A methionine on a loop of the target, an HTH marR-type domain-containing protein from Spirochaetaceae, lay between two helices of a 75-residue minibinder. A proline and a glycine followed it in the loop, and the target helices nearby carried many charged side chains.

Target sequence: MKDIAEGRFGLYISVINRAAQSFFYHRLKGLGIGPGQQAYLLSLMPGETIVQEELAKRLRVDRGNVTRAVQALESAGFISRSRSHTDRRAWNITLTEQGIRTRGVVETIARQWIEKLRNPLSDQEWNTLEQTLQTIAESLDGTQEEYHD

Starting binder sequence: SEEERERLVREIVRSSLDYIRERVRFGITLEEAERIFRSAKRYFRERFEDSEAIEEFYREMREIIREVRRRAAAQ

This is the structural model for those sequences.
Amino acid sequence: MKDIAEGRFGLYISVINRAAQSFFYHRLKGLGIGPGQQAYLLSLMPGETIVQEELAKRLRVDRGNVTRAVQALESAGFISRSRSHTDRRAWNITLTEQGIRTRGVVETIARQWIEKLRNPLSDQEWNTLEQTLQTIAESLDGTQEEYHD
Amino acid sequence: SEEERERLVREIVRSSLDYIRERVRFGITLEEAERIFRSAKRYFRERFEDSEAIEEFYREMREIIREVRRRAAAQ
Repeated sequence: MKDIAEGRFGLYISVINRAAQSFFYHRLKGLGIGPGQQAYLLSLMPGETIVQEELAKRLRVDRGNVTRAVQALESAGFISRSRSHTDRRAWNITLTEQGIRTRGVVETIARQWIEKLRNPLSDQEWNTLEQTLQTIAESLDGTQEEYHD
Repeated sequence: SEEERERLVREIVRSSLDYIRERVRFGITLEEAERIFRSAKRYFRERFEDSEAIEEFYREMREIIREVRRRAAAQ
């Protein structure tokens, strides 16, 4: 057996990710939500208007990906956009009433997913896992652009 | 209807507080927390009449901001 870059860690990440994709696909179809859009809805607080760049920061994705997702969410009726009065290059984003309702459904589904992951674990095991994943994810934010070498 | 709008306000308040409390658990900055509160105040003022639920949101947010400020001062 070789644990050259992947080992069991990489396998388990892939397994969990595929399971998450399947779980959400089956529960979100018919709601008008495209693949991956659930994360954008959850990252928007219902009681706020924010600039589009802030959403990119919350999700740790580049501007191009955010622009495409926001356009799709607007077309689906889940958000409204307007040009910022003080910076005409910036977009202000707010959840619509339909977006708020749909976000509530997505929130329930996401909670069910987390309960499935937590079920075989103690609270201590879950809290440690969450903190460890946060540490790893935060270490990647500052280095994702150059790591080919 | 008025009942439907009251339910909407309560859902917005509940879900917004859940959102910000999660952000606090994972290390929100004071600047970010204050920005979110200002944005939320503008959101409610523009769209809804004052209500008990909205006043509760303001009280909870002030408490959250105080907690974030205490954490920032300790570091």

All structures and outcomes here were predicted rather than measured, and real binding may differ.

In the starting design, binder residues S16 and Y19 on helix 1 and I36 on helix 2 surrounded that methionine, M45. Binder L8, I12 and S15 extended the interface over target P46, E97 and I100. Each variant was made from the best design so far, called the reference, and compared with it.

## Variant 1: I36->Q

The mutation I36->Q was predicted to be strongly destabilizing for binding. The binder's isoleucine had rested against target M45, and with glutamine the binder could not be placed reliably. A polar amide was probably a poor partner for the largely nonpolar methionine.

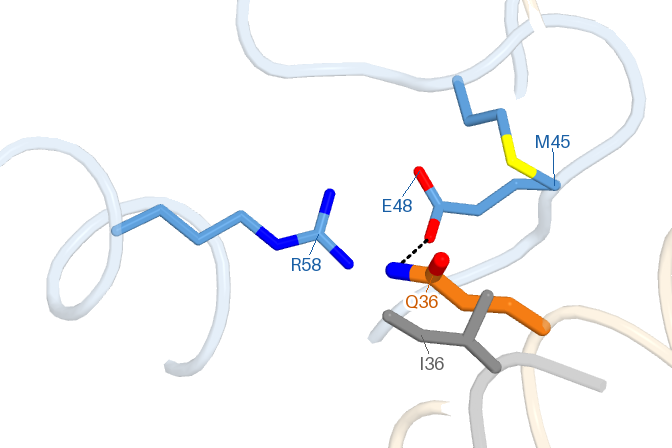
I36->Q, with the old side chain in gray, the new one in orange, and target M45, E48 and R58 in blue. Here and below, any dashes link polar atoms that lie close in one sampled model; the text follows the consensus of the predictions, so the two can differ.

## Variant 2: I36->L

In the I36->L variant, modelled recognition of the target improved, and this became the reference. Leucine kept the contact with target M45 and also reached E48. Binder R35 moved its salt bridge from target E54 to E48, and binder E32 gained one with target R58, although binder Y43 lost its hydrogen bond to the target backbone. Moving the side chain's branch one carbon outward may have improved the fit while keeping it hydrophobic.

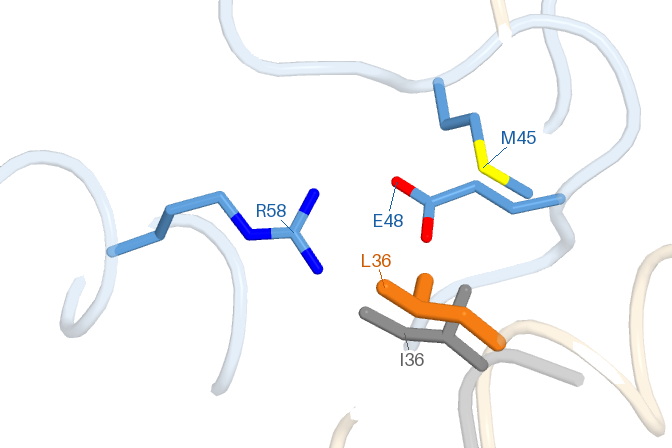
I36->L beside target M45, E48 and R58.

## Variant 3: L8->V

The L8->V variant was expected to bind more weakly than the reference. Leucine, early in helix 1, had leaned on target E97, whereas valine found no lasting partner. Binder S15 gained hydrogen bonds to target R103 and E107 but left P46. Even a glutamate offers methylene groups for packing, and valine was probably too short to reach them.

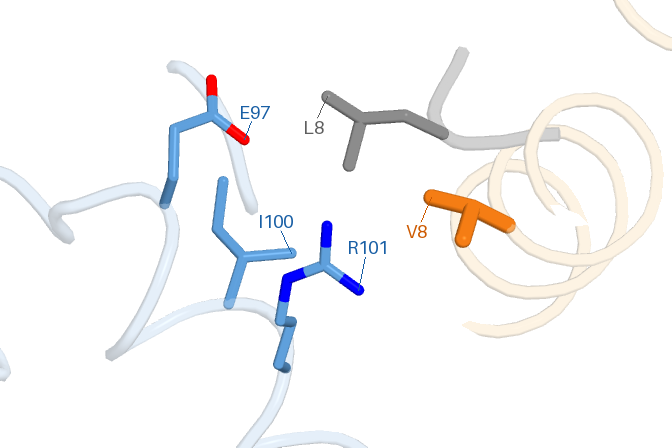
L8->V with target E97, I100 and R101.

## Variant 4: S15->Y

For S15->Y, the computed verdict was a severe destabilization of binding. The small serine on helix 1 had sat against target P46, and tyrosine left no dependable arrangement of the complex. Its rigid ring may have been too bulky for the space between the target's loop and the neighboring helix.

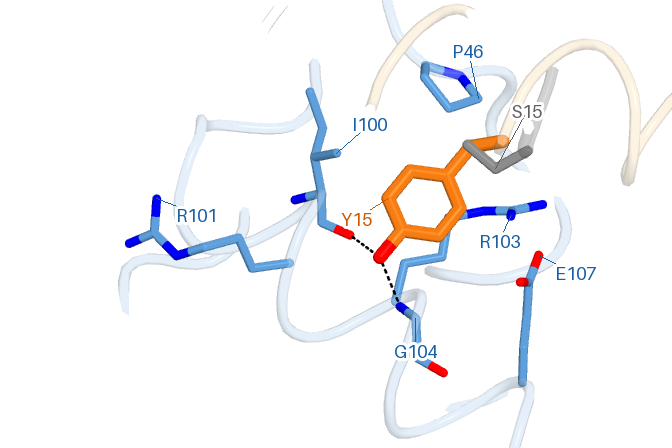
S15->Y among target P46, I100, R103, G104 and E107.

## Variant 5: Y19->L

With Y19->L, predicted recognition was far poorer than in the reference. Tyrosine had lain against target S43 and M45 while hydrogen bonding to the S43 backbone and to R58. Leucine touched target L44 and M45 but made neither bond, and binder L8 and S15 lost their packing. Hydrophobic contact alone apparently could not replace a ring bearing a hydroxyl.

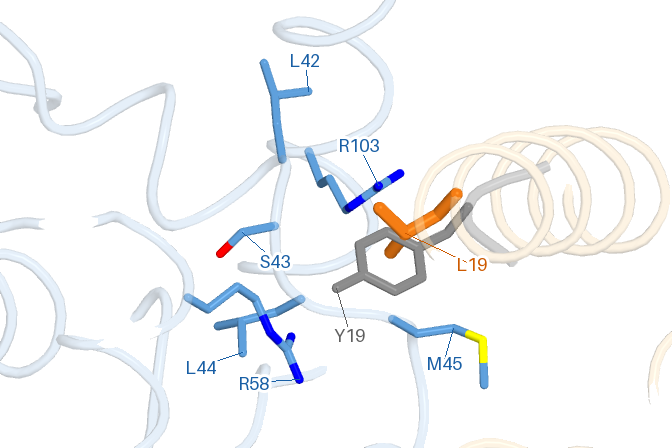
Y19->L near target S43, L44, M45 and R58.

## Variant 6: R14->E

The R14->E variant was predicted to bind on par with the reference and was not kept. Arginine on helix 1 had formed a salt bridge with target E107 while lying near the positive R111. Glutamate engaged neither consistently. Losing an attraction and a repulsion together may have left the balance unchanged.

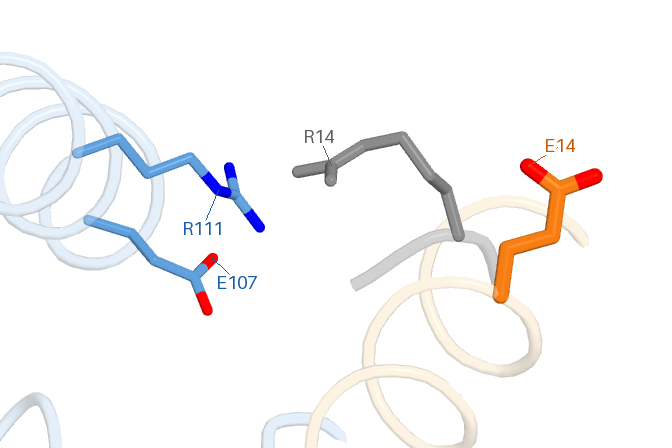
R14->E with target E107 and R111.

## Variant 7: R66->E

The mutation R66->E was computed to be neutral for binding, so the reference stood. Neither side chain at this helix 3 position made sustained contact with the target, which probably explained why even a charge reversal was tolerated.

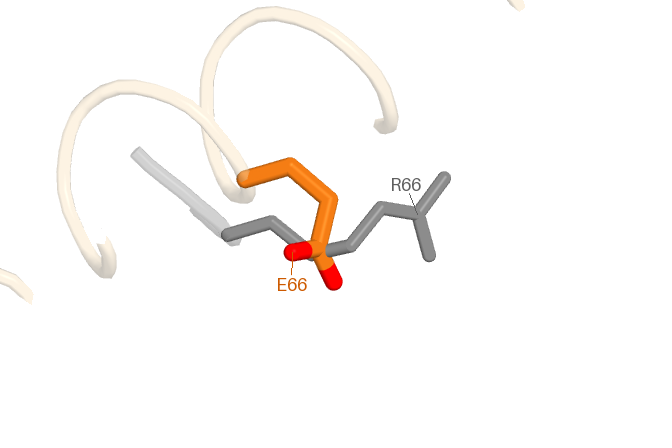
R66->E, with no target residue near enough to be drawn.

## Variant 8: R23->D

In the R23->D variant, modelled recognition fell far below that of the reference. Arginine on helix 1 had been close to target R58, so a negative charge might have seemed attractive, yet no trustworthy binding mode emerged. The contacts did not explain this. Aspartate's poor tendency to form helices was one possible cause.

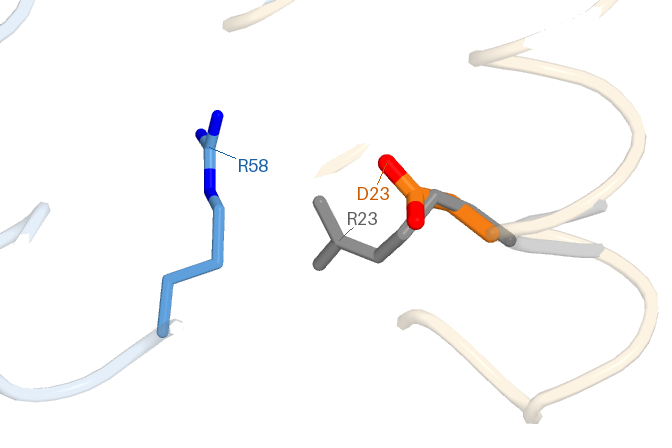
R23->D near target R58, with the variant overlaid on the reference pose.

## Variant 9: Y19->K

Much weaker binding was expected of the Y19->K variant. Tyrosine had combined packing against target S43 and M45 with hydrogen bonding, and with lysine the binder's position became uncertain. A flexible, charged chain presumably could not stand in for the ring, and it may also have been repelled by target R58.

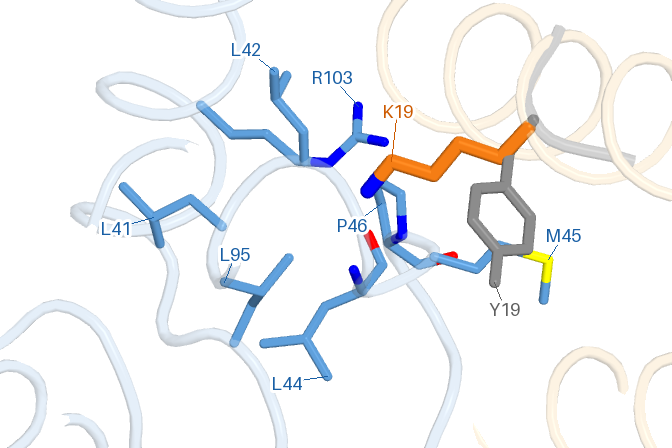
Y19->K overlaid on the reference pose, with target L42, L44, M45, P46 and R103.

## Variant 10: L8->A

The predicted effect of L8->A was to destabilize binding. Like valine, alanine lost the contact with target E97, and binder S15 again came away from target P46. A new salt bridge from binder R47 to target E97 did not make up the difference. Both shortened side chains suggested that this position needed leucine's reach.

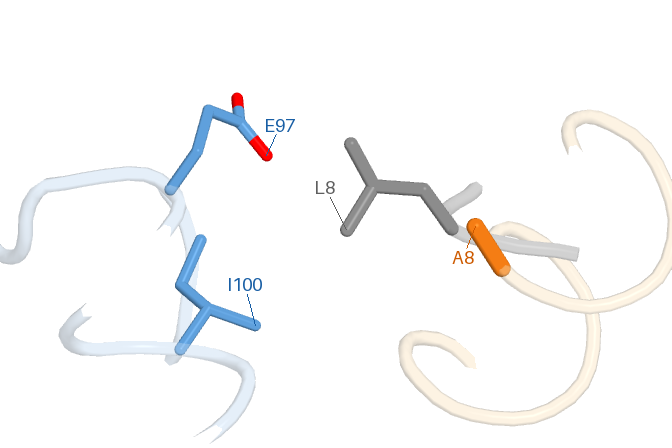
L8->A with target E97 and I100.

## Variant 11: S15->Q

With S15->Q, computed recognition improved greatly, and the mutation joined I36->L in the reference. Serine had touched only target P46. Glutamine kept that contact, extended to target R103 and E107, and formed hydrogen bonds with R103 and the backbone of I100. Binder S39 also gained a hydrogen bond to the backbone of target G47.

Glutamine carries a hydrogen bond donor and an acceptor at the end of a flexible chain. It was probably long enough to reach partners that serine missed in the reference, and slim enough to fit where tyrosine could not.

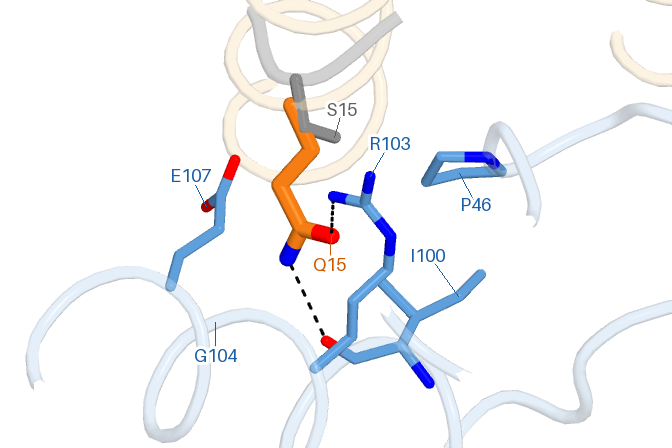
S15->Q among target P46, I100, R103, G104 and E107.

## Variant 12: Y19->I

The Y19->I variant was predicted to bind less tightly than the new reference. Isoleucine preserved the packing against target S43 and M45 but gave up the hydrogen bonds to the S43 backbone and R58. Binder R23 picked up a bond to that backbone and a salt bridge with target E48, without offsetting the loss. This again suggested that tyrosine supplied more than nonpolar bulk.

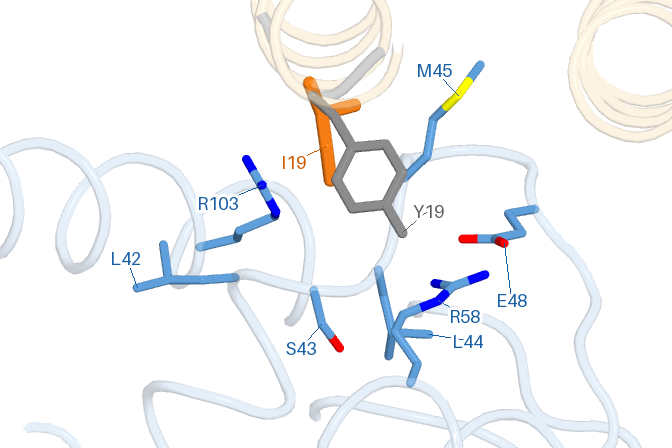
Y19->I near target S43, M45, E48 and R58.

## Variant 13: D18->R

For D18->R, the modelled verdict was neutral, and the reference was retained. Aspartate on helix 1 had paired with target R111 while sitting near the negative E107. Arginine lay against both and reversed the relationship, pairing with E107 beside the positive R111. Either charge thus met one favorable and one unfavorable neighbor, which probably made the exchange even.

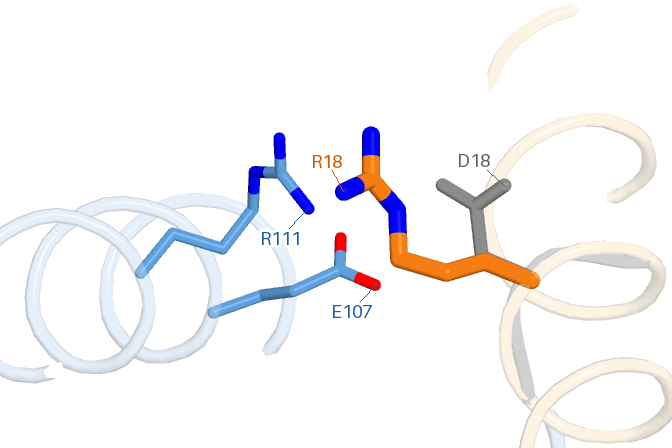
D18->R with target E107 and R111.

## Variant 14: S16->A

In the S16->A variant, predicted recognition was better than in the reference, and the mutation was carried forward. Serine on helix 1 had touched target M45 and hydrogen bonded to the backbone of P46. Alanine kept only the M45 contact, while binder I12 regained its packing against target P46 and binder Q15 drew away from target E107. Alanine favors helices and suits a nonpolar neighbor, and these advantages may have outweighed the lost hydrogen bond.

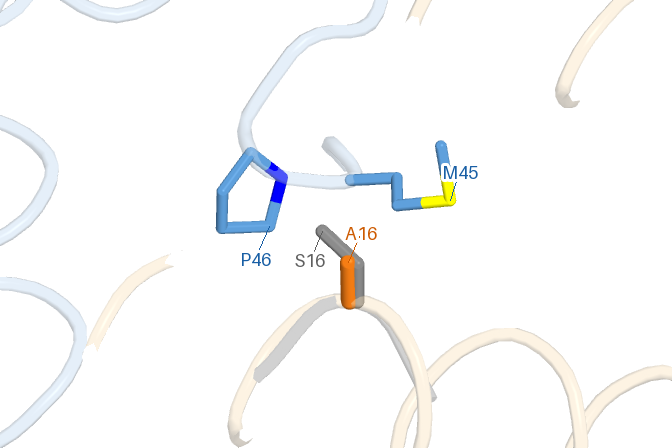
S16->A beside target M45 and P46.

## Variant 15: D18->R

Made again in the reference that now held A16, D18->R was expected to leave binding about the same. Aspartate had been near the like charge of target E107. Arginine formed a salt bridge there but also approached target R111, so the effects presumably cancelled. The mutation was not adopted.

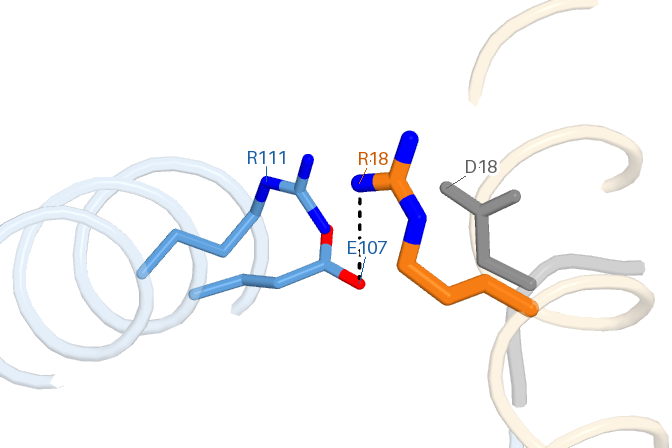
D18->R in the A16 background, with target E107 and R111.

## Variant 16: Q15->L

The mutation Q15->L was computed to destabilize binding sharply. Leucine touched target P46 and G104, but lost glutamine's packing against R103 and its hydrogen bonds to R103 and the I100 backbone. Binder S39 also lost its bond to target G47. Since the two side chains are similar in size, the comparison pointed to the polar amide as the useful feature.

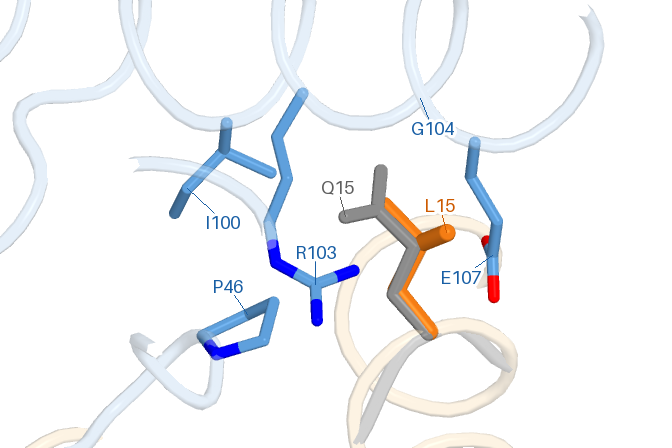
Q15->L among target P46, I100, R103, G104 and E107.

## Variant 17: A16->E

With A16->E, modelled recognition was much poorer than in the reference. Alanine had nestled against target M45, whereas the glutamate variant had no well-defined placement. A position that accepted serine and alanine probably lacked room for a longer side chain, and burying a charge there would have added to the cost.

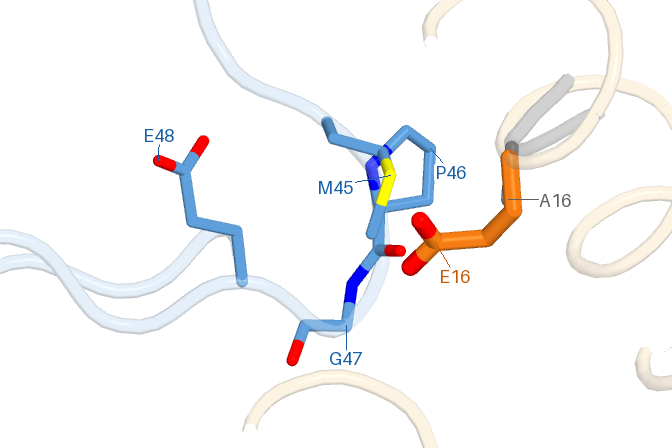
A16->E overlaid on the reference pose, with target M45, P46, G47 and E48.

## Variant 18: E32->Y

Weaker binding than the reference was predicted for the E32->Y variant. Glutamate on helix 2 had formed a salt bridge with target R58, despite lying near target E48. Tyrosine rested against R58 and hydrogen bonded to it, but the charge pairing was gone, as was the bridge from binder R35 to target E48. The neutral contacts seemed to be worth less than those ion pairs.

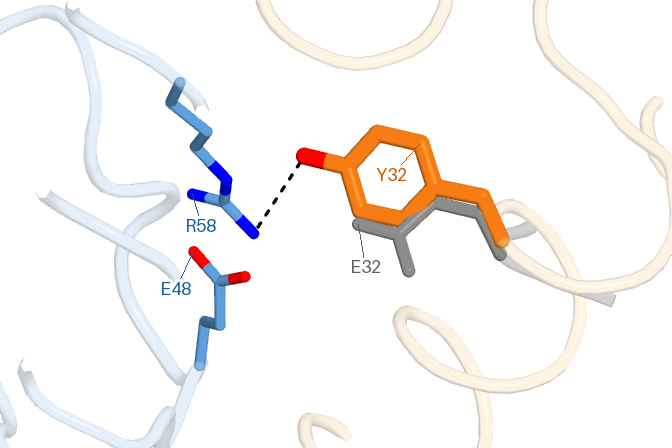
E32->Y with target E48 and R58.

## Variant 19: F26->I

The computed effect of F26->I on binding was neutral, and phenylalanine stayed. Its ring, late in helix 1, had lain across target E130 and Q134, whereas isoleucine only grazed Q134. Packing against this polar patch apparently contributed little.

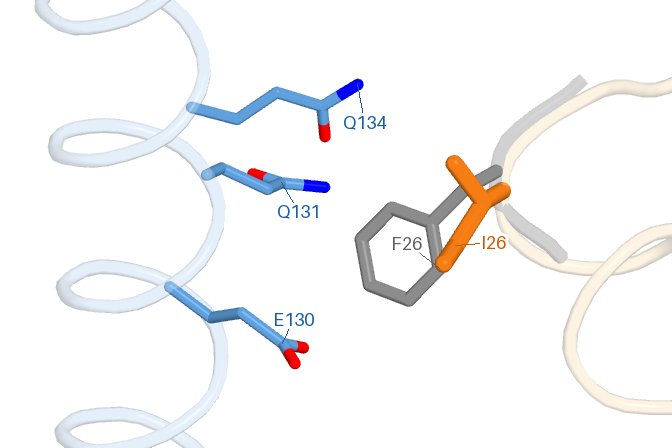
F26->I near target E130, Q131 and Q134.

## The final design and the target's preferences

The best design carried S15->Q + S16->A + I36->L. It was predicted to bind far better than the starting design, and its interface was modelled with confidence.

Final binder sequence: SEEERERLVREIVRQALDYIRERVRFGITLEEAERLFRSAKRYFRERFEDSEAIEEFYREMREIIREVRRRAAAQ

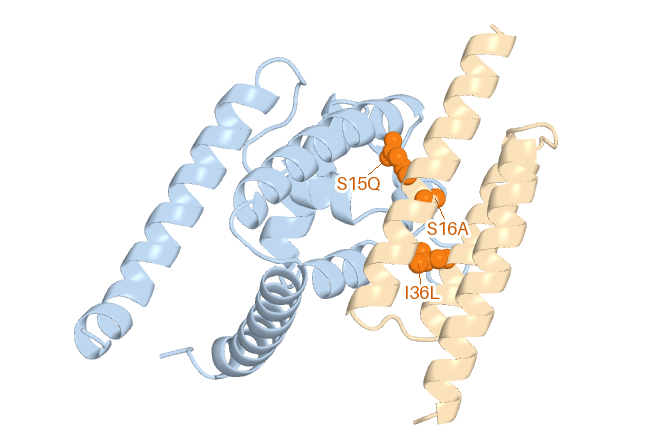
The whole final complex, with the target in pale blue, the binder in pale orange, and the side chains that differ from the start as orange spheres.

The predictions favored a binder that enclosed target M45 with a small alanine at position 16, leucine at 36 and tyrosine at 19, which also hydrogen bonded to the target's S43 backbone and R58. At binder position 15 they favored glutamine, long and polar enough to bond with target R103 and the I100 backbone. Leucine at 8, reaching target E97, and glutamate at 32, pairing with target R58, supported this core. Arginine at 23 was much preferred to aspartate, for reasons the contacts left unclear.

The models disfavored a polar amide at binder position 36, a long charged side chain at 16, an aromatic or purely hydrophobic residue at 15, a shorter one at 8, and every tested replacement of Y19. They were largely indifferent to charge reversals at 14, 18 and 66, and to isoleucine at 26. The predicted gains all came from matching side chain size and polarity to the target's M45 loop and the helix beside it.